# Fitting an antibody to a YokE-like PH domain

A site that mixes hydrocarbon with charge asks a binder to cover the nonpolar side chains without leaving their polar neighbors short of partners. The YokE-like PH domain-containing protein from Bacillaceae poses this problem for an antibody Fv. All structures here are modeled, so every effect on binding is a prediction rather than a measurement.

Target: MLYRHSYYCVTRSIHNGQQLYQEEECYLILSEDKITTDRNVFDLKHVFDMSYKDTVGLYGFLYLHTNKGVFSYNVKHAPDELIQIFHSLK

Starting antibody: VH: QVQLVQSGAEVKKPGASVKVSCKASGYTFGLNLNHWVRQAPGQGLEWMGRILIDEGTAKYAPRLQDRVTMTRDTSTSTVYMELSSLRSEDTAVYYCARVKILKPEHQYWGQGTTVTVSS VL: DVVMTQSPLSLPVTLGQPASISCKSSQSLVYPSGVYKLNWFQQRPGQSPRRLIYELSKRSSGVPDRFSGSGSGTDFTLKISRVEAEDVGVYYCMQNLDGISTFGQGTRLEIK

Backbone model:
């Protein structure tokens, strides 16, 4: 494990006719050969790029550009070091 | 200040192996990549590979992958490059270089190690 | 393998004049994020190489601002705004796409 960055899984559900907003802290883990998230394990050779979009809202967006498309992750802190380490390997 | 000090010159016969060392004379914190670059007489630079010191994992130039091994000893702040099945075209100066991943503006180079492979 | 092709291979320059070295890659060196995997190195006579430029245009620590890098996609340029005597040496471009590096063949800069 070279680096770990928190991201947030957000779900909405209906409970008693009201929207229920739930946030769960998840981790994106970078190693030299893979990126591991709660739902995916990416072989690093199939991750072509990593980028970040800051926003004025609660979350910024971390993007993984992969052979299977772009995956988006909600982050509360700019993932500057994660991205810097990724680009040192790729 | 980090300085990289490499082992001394070597003379080898074809078919032998050589192991060049590169020691940091100062402590390097954090994630570091150590590259090996060689230069044959009168020729340009050739990248051989690099080792991620923290994990001990390496990537090699495809043309050298079968003959090169890079290792490290964290207790002595030393990295090693071993090249096997030597040929006359492996005669070169071998350089180590180190980059701190989170401070990429800094790069450190060793003085070079001359390896001569004579038939 | 990514092939890096430099021109010219020999560059005589008058002291105090600008110099420009070109490098072409066999494939694009830019990621969707805008990060370039292109570097420039200098090797003075009898010395170890040193990196001048990384990520297309960022100067390494201690490199004078008369050195600048630029380019796009596959075409890259190192510029020296005013050549000084200490700039004599061989200059190399290098790509580091996917953590695998390849140097250009080098450009020898000499003062006339």
């Amino acid at each position: 494990m070279l680096y770990r960055h928190s991201y947030y899984c957000v779900t909405r559900s209906i409970h008693n006719g009201q929207q229920l907003y739930q946030e769960e802290e998840c981790y994106l883990i970078l190693s030299e050969d893979k990126i591991t998230t709660d739902r995916n394990v990416f072989d690093l050779k199939h991750v072509f790029d990593m980028s970040y979009k800051d926003t004025v809202g609660l979350y910024g967006f971390l993007y993984l550009h992969t052979n299977k498309g772009v995956f988006s992750y909600n982050v509360k802190h700019a993932p500057d070091e994660l991205i810097q380490i990724f680009h040192s390997l790729k | 200040q980090v300085q990289l000090v490499q082992s001394g010159a070597e003379v080898k016969k074809p078919g032998a192996s050589v192991k060049v060392s590169c020691k940091a004379s100062g402590y390097t914190f954090g994630l570091n990549l150590n590259h090996w670059v060689r230069q044959a007489p009168g020729q340009g630079l050739e990248w051989m590979g690099r080792i991620l010191i923290d994990e001990g994992t390496a990537k090699y130039a495809p043309r050298l992958q079968d003959r090169v091994t890079m290792t490290r000893d964290t207790s002595t702040s030393t990295v090693y490059m071993e090249l096997s099945s030597l040929r006359s075209e492996d005669t070169a100066v071998y350089y180590c270089a180190r980059v701190k991943i989170l401070k990429p503006e800094h790069q450190y180079w060793g003085q070079g190690t001359t390896v001569t492979v004579s038939s | 393998d990514v092939v890096m092709t430099q021109s010219p291979l020999s560059l005589p320059v008058t002291l105090g004049q600008p110099a420009s070295i070109s490098c072409k890659s066999s494939q694009s060196l830019v990621y969707p994020s805008g990060v370039y995997k292109l570097n420039w190195f200098q090797q003075r006579p009898g010395q170890s190489p040193r990196r001048l430029i990384y990520e297309l245009s960022k100067r390494s620590s201690g490199v004078p601002d008369r050195f600048s890098g630029s380019g796009s996609g596959t075409d890259f340029t190192l510029k020296i705004s005013r050549v000084e005597a200490e700039d004599v040496g061989v200059y190399y471009c290098m790509q580091n796409l996917d953590g695998i590096s390849t140097f250009g063949q080098g450009t020898r800069l000499e003062i006339k």

Antibody residues are marked HC (heavy chain) or LC (light chain) and numbered sequentially along each chain; unmarked residues belong to the target. Initially, the heavy chain covers Leu2 and the helical face around Ile85 and forms a salt bridge with Glu32, while the light chain meets Asp49, His87 and Lys90. Each variant is built on and compared with the reference, the best design so far.

## HC T57S/V99G

If we introduce HC T57S/V99G, we see looser predicted binding. HC Ser57 keeps threonine's hydrogen bond to Glu32, and HC position 99 has no stable target contact either way. However, HC Leu33 leaves Ser88, and HC Leu102 loses its backbone hydrogen bond to Gln84. Glycine may loosen the third heavy-chain loop, though neither swap is tested alone.

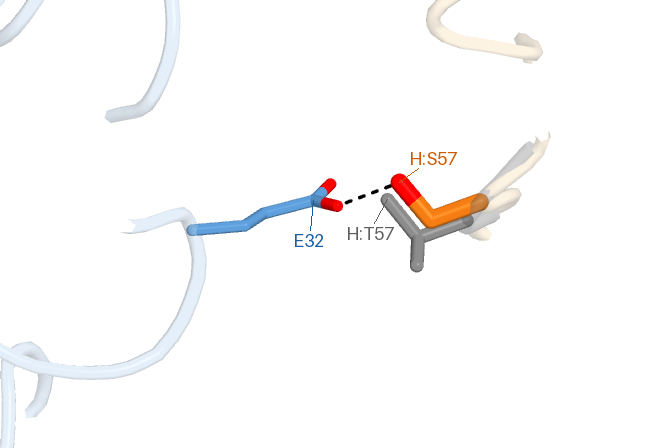
HC T57S is shown beside Glu32, with the old side chain gray, the new one orange and the target blue. These views use one predicted model apiece and draw its polar contacts as dashes; the text goes by what most predictions agree on, which may be fewer bonds.

## HC E55W / LC D98W

In HC E55W / LC D98W versus the reference, the predicted advantage goes to the reference. HC Trp55 trades Leu2 for a broad patch including Met1, Glu32 and Leu89, while HC Arg50 loses its salt bridge to Glu32. LC Trp98 lies against Phe48 and Lys90 but gives up aspartate's salt bridge to the latter. The added packing apparently fails to repay what it displaces.

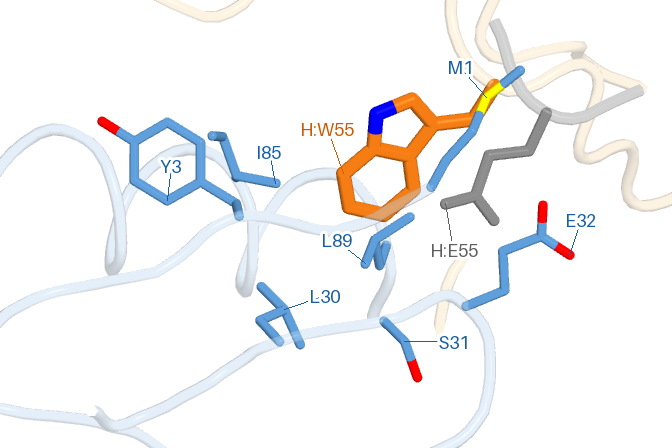
HC E55W is shown with target residues including Met1, Leu30, Glu32 and Leu89.

## HC L33T / LC K37Y

It seems that HC L33T / LC K37Y is highly unfavorable to predicted binding. In the reference, HC Leu33 rests on Ser88, and LC Lys37 hydrogen-bonds to the backbone of His87 and Lys90. A rigid tyrosine may be unable to copy that arrangement, but the variant cannot be placed reliably, so its contacts are unknown.

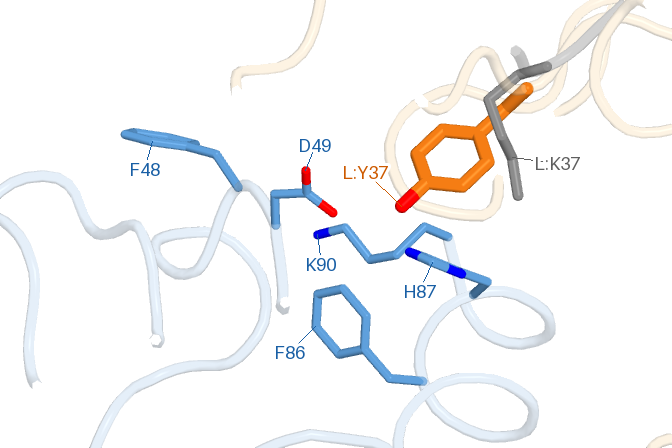
LC K37Y is shown with Phe48, Asp49, Phe86, His87 and Lys90.

## HC E55P / LC D98Y

Should HC E55P / LC D98Y be adopted, the target is expected to be held about equally tightly. HC Pro55 touches Glu32 and removes a negative charge from beside it. That relief may offset the loss of the salt bridges to Glu32 and Lys90, the latter now only grazed by LC Tyr98. The starting design remains the reference.

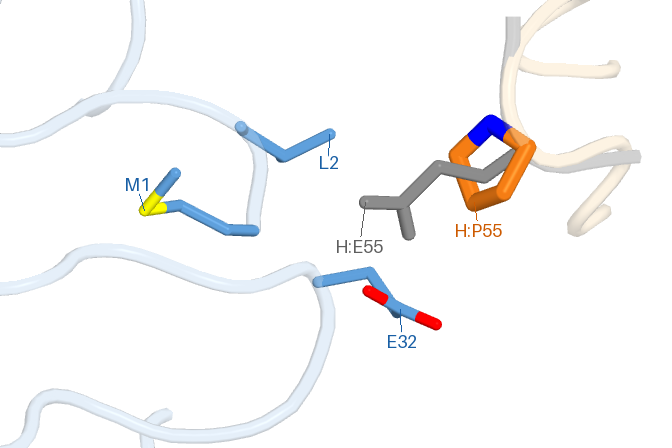
HC E55P is shown with Met1, Leu2 and Glu32.

## HC I101S / LC Y31E

If we introduce HC I101S / LC Y31E, predicted binding becomes far looser. No dependable complex emerges, leaving only the old contacts as a guide. Serine removes hydrocarbon that covers Ile85 and Ser88, while glutamate replaces a ring lying against Asp49, His87 and Lys90 with a charge that Asp49 could repel.

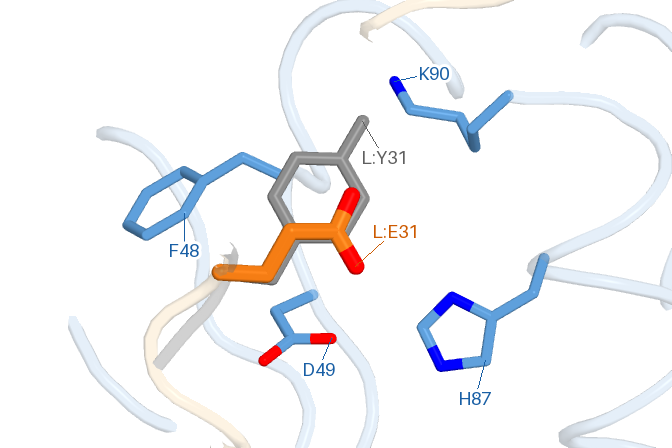
LC Y31E is shown with Phe48, Asp49, His87 and Lys90.

## HC N34L / LC Y31F

Set against the reference, HC N34L / LC Y31F has the predicted advantage and becomes the new reference. LC Phe31 gives up tyrosine's hydrogen bond to the Lys90 backbone, keeps the ring's other contacts and adds Phe48. HC Leu34, like the asparagine before it, has no lasting target contact, and heavy-chain contacts with Ser88 and Leu89 fade. Better ring packing or an internal effect of leucine could explain the gain.

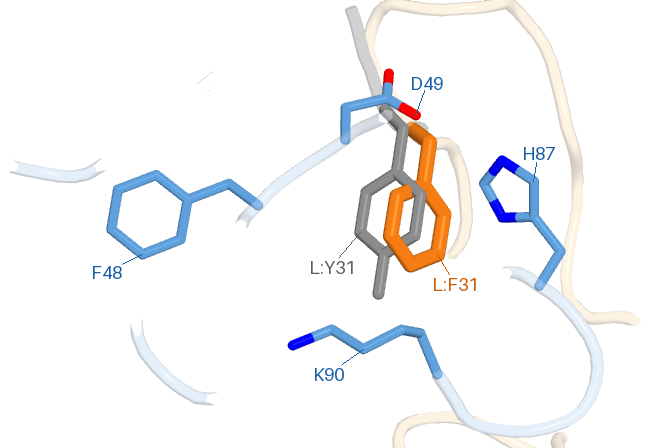
LC Y31F is shown with Phe48, Asp49, His87 and Lys90.

## HC K59M/L102Y

Placed in the reference, HC K59M/L102Y seems very unfavorable to computed binding, and the variant's placement is uncertain. HC Lys59 only brushes Leu89 in the reference, whereas HC Leu102 fits against Glu81, Gln84 and Ile85. A poor fit of the larger tyrosine on this helix is therefore a plausible cause.

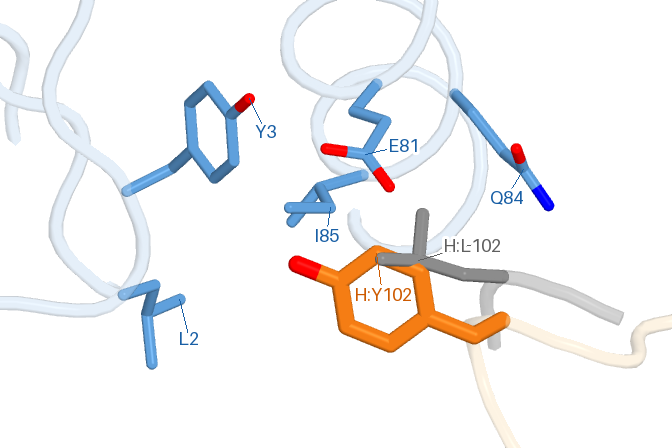
HC L102Y is shown with Leu2, Tyr3, Glu81, Gln84 and Ile85.

## HC T57N / LC V35D

Should HC T57N / LC V35D be adopted, the predicted hold on the target is far weaker. HC Thr57 both touches and hydrogen-bonds to Glu32, and LC Val35 leans on His87. Aspartate may be costly to strip of water in valine's place, but there is no trustworthy model of the new contacts.

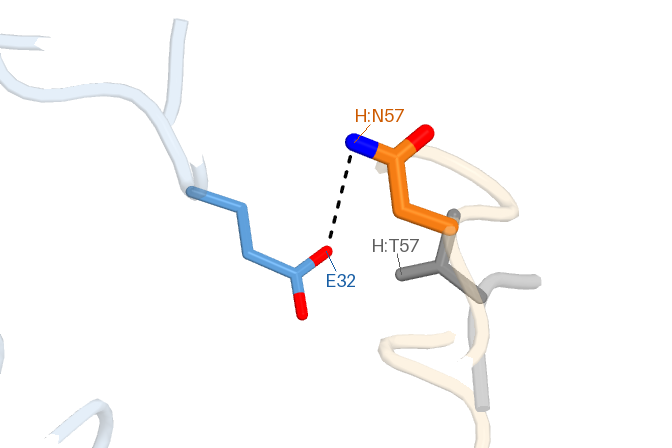
HC T57N is shown beside Glu32.

## LC F31G/P32E

Between LC F31G/P32E and the reference, predicted binding favors the reference. LC Gly31 keeps none of the ring's contacts with Phe48, Asp49, His87 and Lys90. LC Glu32 meets Phe48 where proline meets Asp49, which probably does little to replace the missing ring.

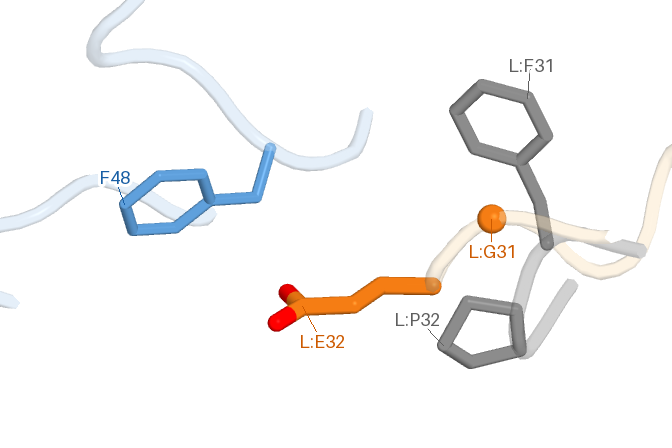
LC F31G/P32E is shown near Phe48, with the old binder overlaid on the new pose.

## LC F31H/V35N

If we introduce LC F31H/V35N, we see much looser modeled binding. LC Asn35 replaces valine's packing against His87 with a hydrogen bond, but LC His31 retains only Lys90 among phenylalanine's partners. LC Pro32 and LC Ser33 also let go of Asp49, suggesting that the new bond cannot make up for a disengaged loop.

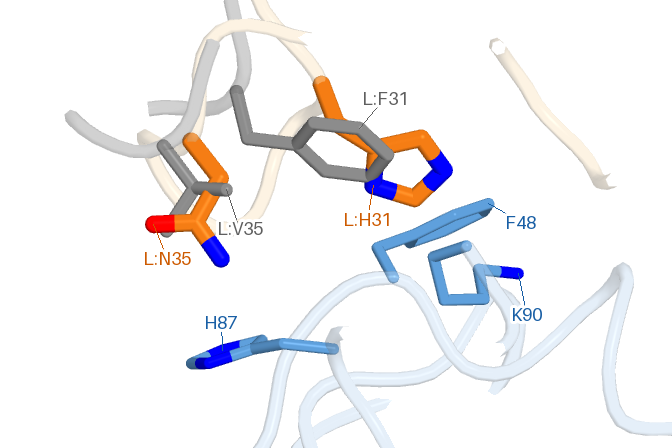
LC F31H/V35N is shown with Phe48, His87 and Lys90, with the old binder overlaid on the new pose.

## HC I101N / LC S33Y

It seems that HC I101N / LC S33Y is strongly unfavorable to predicted binding. Asparagine puts a polar amide where isoleucine covers Ile85 and Ser88, and tyrosine replaces a small serine hydrogen-bonded to Asp49. Lost packing and crowding are both plausible, although the variant finds no convincing position on the target.

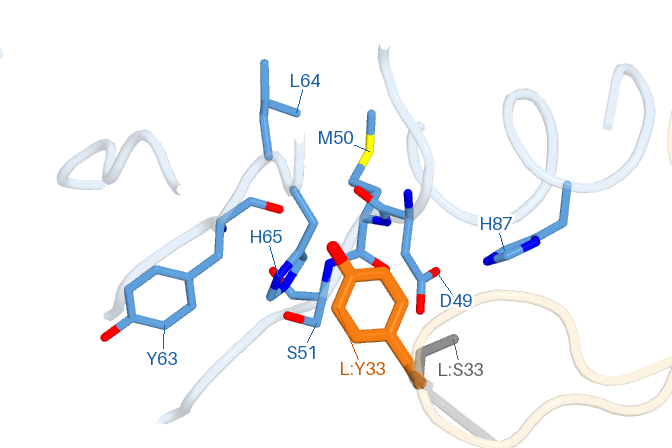
LC S33Y is overlaid on the earlier pose, near target residues including Asp49, Ser51 and His65.

## LC F31Y/V35H

Should LC F31Y/V35H be adopted, the target is predicted to be held more tightly, so this variant becomes the reference. LC Tyr31 gives up Phe48 and recovers its hydrogen bond to the Lys90 backbone, which LC Lys37 now bonds to as well. LC His35 takes over valine's contact with His87. Since the opposite swap at LC position 31 also accompanies a gain, histidine may be the main contributor, but it is not tested alone.

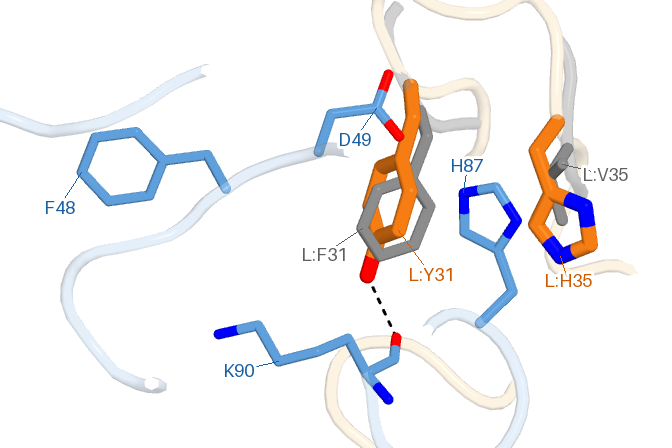
LC F31Y/V35H is shown with Phe48, Asp49, His87 and Lys90.

## HC L31N/L102T

In HC L31N/L102T versus the reference, a large predicted advantage goes to the reference. HC Asn31 only skims Leu2 and Ile85, which leucine covers. HC Thr102 keeps Glu81 but no longer reaches Gln84 or Ile85, and HC Ile101 loses its backbone hydrogen bond to Gln84. These more polar side chains probably leave the hydrophobic patch poorly covered.

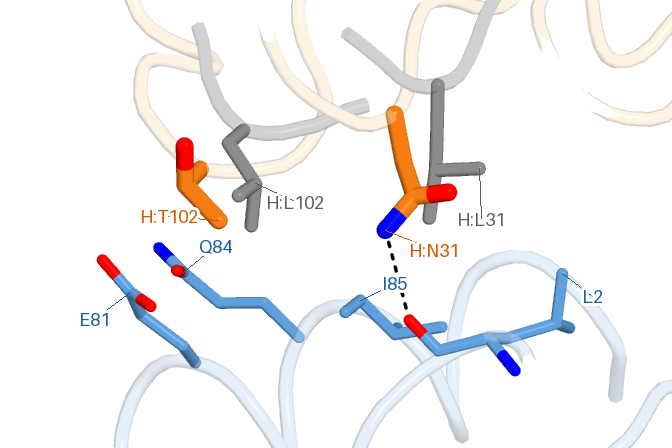
HC L31N/L102T is shown with Leu2, Glu81, Gln84 and Ile85.

## HC K100Q / LC Y31L

If we introduce HC K100Q / LC Y31L, predicted binding tightens, and both swaps are carried forward. LC Leu31 keeps only Asp49 among tyrosine's partners, while LC His35 gains a hydrogen bond to His87. Neither residue at HC position 100 engages the target steadily. Leucine may give the histidine room to settle, but the contacts explain the gain only in part.

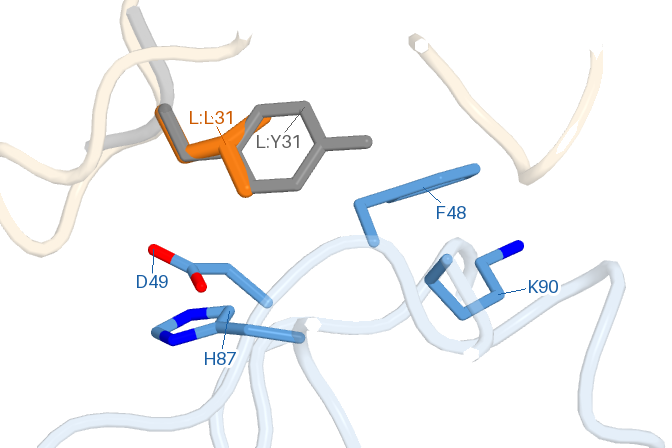
LC Y31L is shown with Phe48, Asp49, His87 and Lys90.

## LC H35K/L97D

Placed in the reference, LC H35K/L97D appears highly unfavorable to computed binding. LC Lys35 scarcely reaches His87, losing histidine's packing and hydrogen bond, and LC Leu31 parts from Asp49. LC Asp97, like leucine, merely grazes Lys90, so no salt bridge arises to compensate.

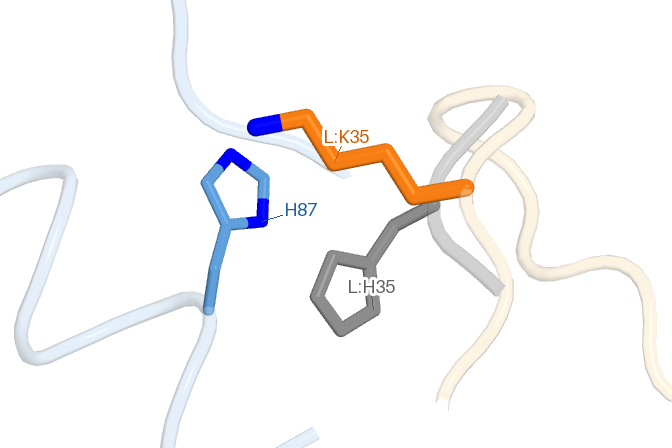
LC H35K is shown beside His87, with the old binder overlaid on the new pose.

## HC N34L/K100Q with LC Y31L/V35H

The best design overall carries these four swaps. It is predicted to bind far better than the starting antibody, and its interface is modeled with confidence.

Final antibody: VH: QVQLVQSGAEVKKPGASVKVSCKASGYTFGLNLLHWVRQAPGQGLEWMGRILIDEGTAKYAPRLQDRVTMTRDTSTSTVYMELSSLRSEDTAVYYCARVQILKPEHQYWGQGTTVTVSS VL: DVVMTQSPLSLPVTLGQPASISCKSSQSLVLPSGHYKLNWFQQRPGQSPRRLIYELSKRSSGVPDRFSGSGSGTDFTLKISRVEAEDVGVYYCMQNLDGISTFGQGTRLEIK

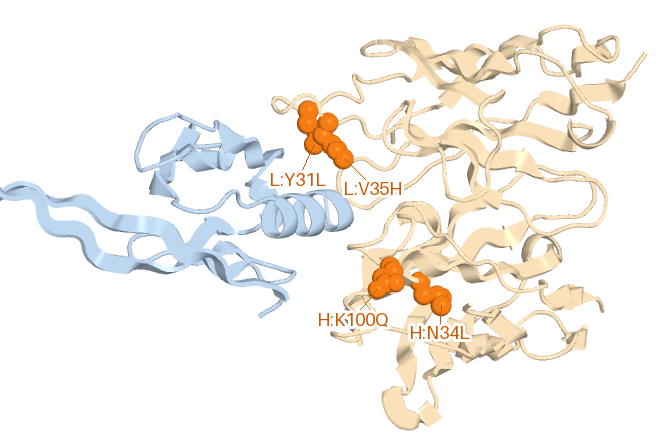
The final complex shows the target in pale blue and the antibody in pale orange, with side chains that differ from the start as orange spheres.

## What this target asks of a binder

The predictions favor aliphatic side chains over Leu2 and the helical face around Ile85, supplied by HC Leu31, HC Ile101 and HC Leu102. Around them, HC Arg50 and HC Thr57 pair with Glu32, the small LC Ser33 bonds to Asp49, and LC Lys37 bonds to the target backbone. LC Asp98 pairs with Lys90, although one variant loses the salt bridges at little net predicted cost.

In the first light-chain loop, the favored combination is LC Leu31 with LC His35, whose ring both contacts and hydrogen-bonds to His87. Tyrosine and phenylalanine also serve at LC position 31.

The predictions argue against glycine, glutamate or histidine at LC position 31, and against aspartate, asparagine or lysine at LC position 35. They likewise disfavor small polar replacements in the heavy chain's hydrophobic patch, and tyrosine at HC position 102 or LC positions 33 and 37. Because every swap is tested with a partner, these preferences are inferences from pairs.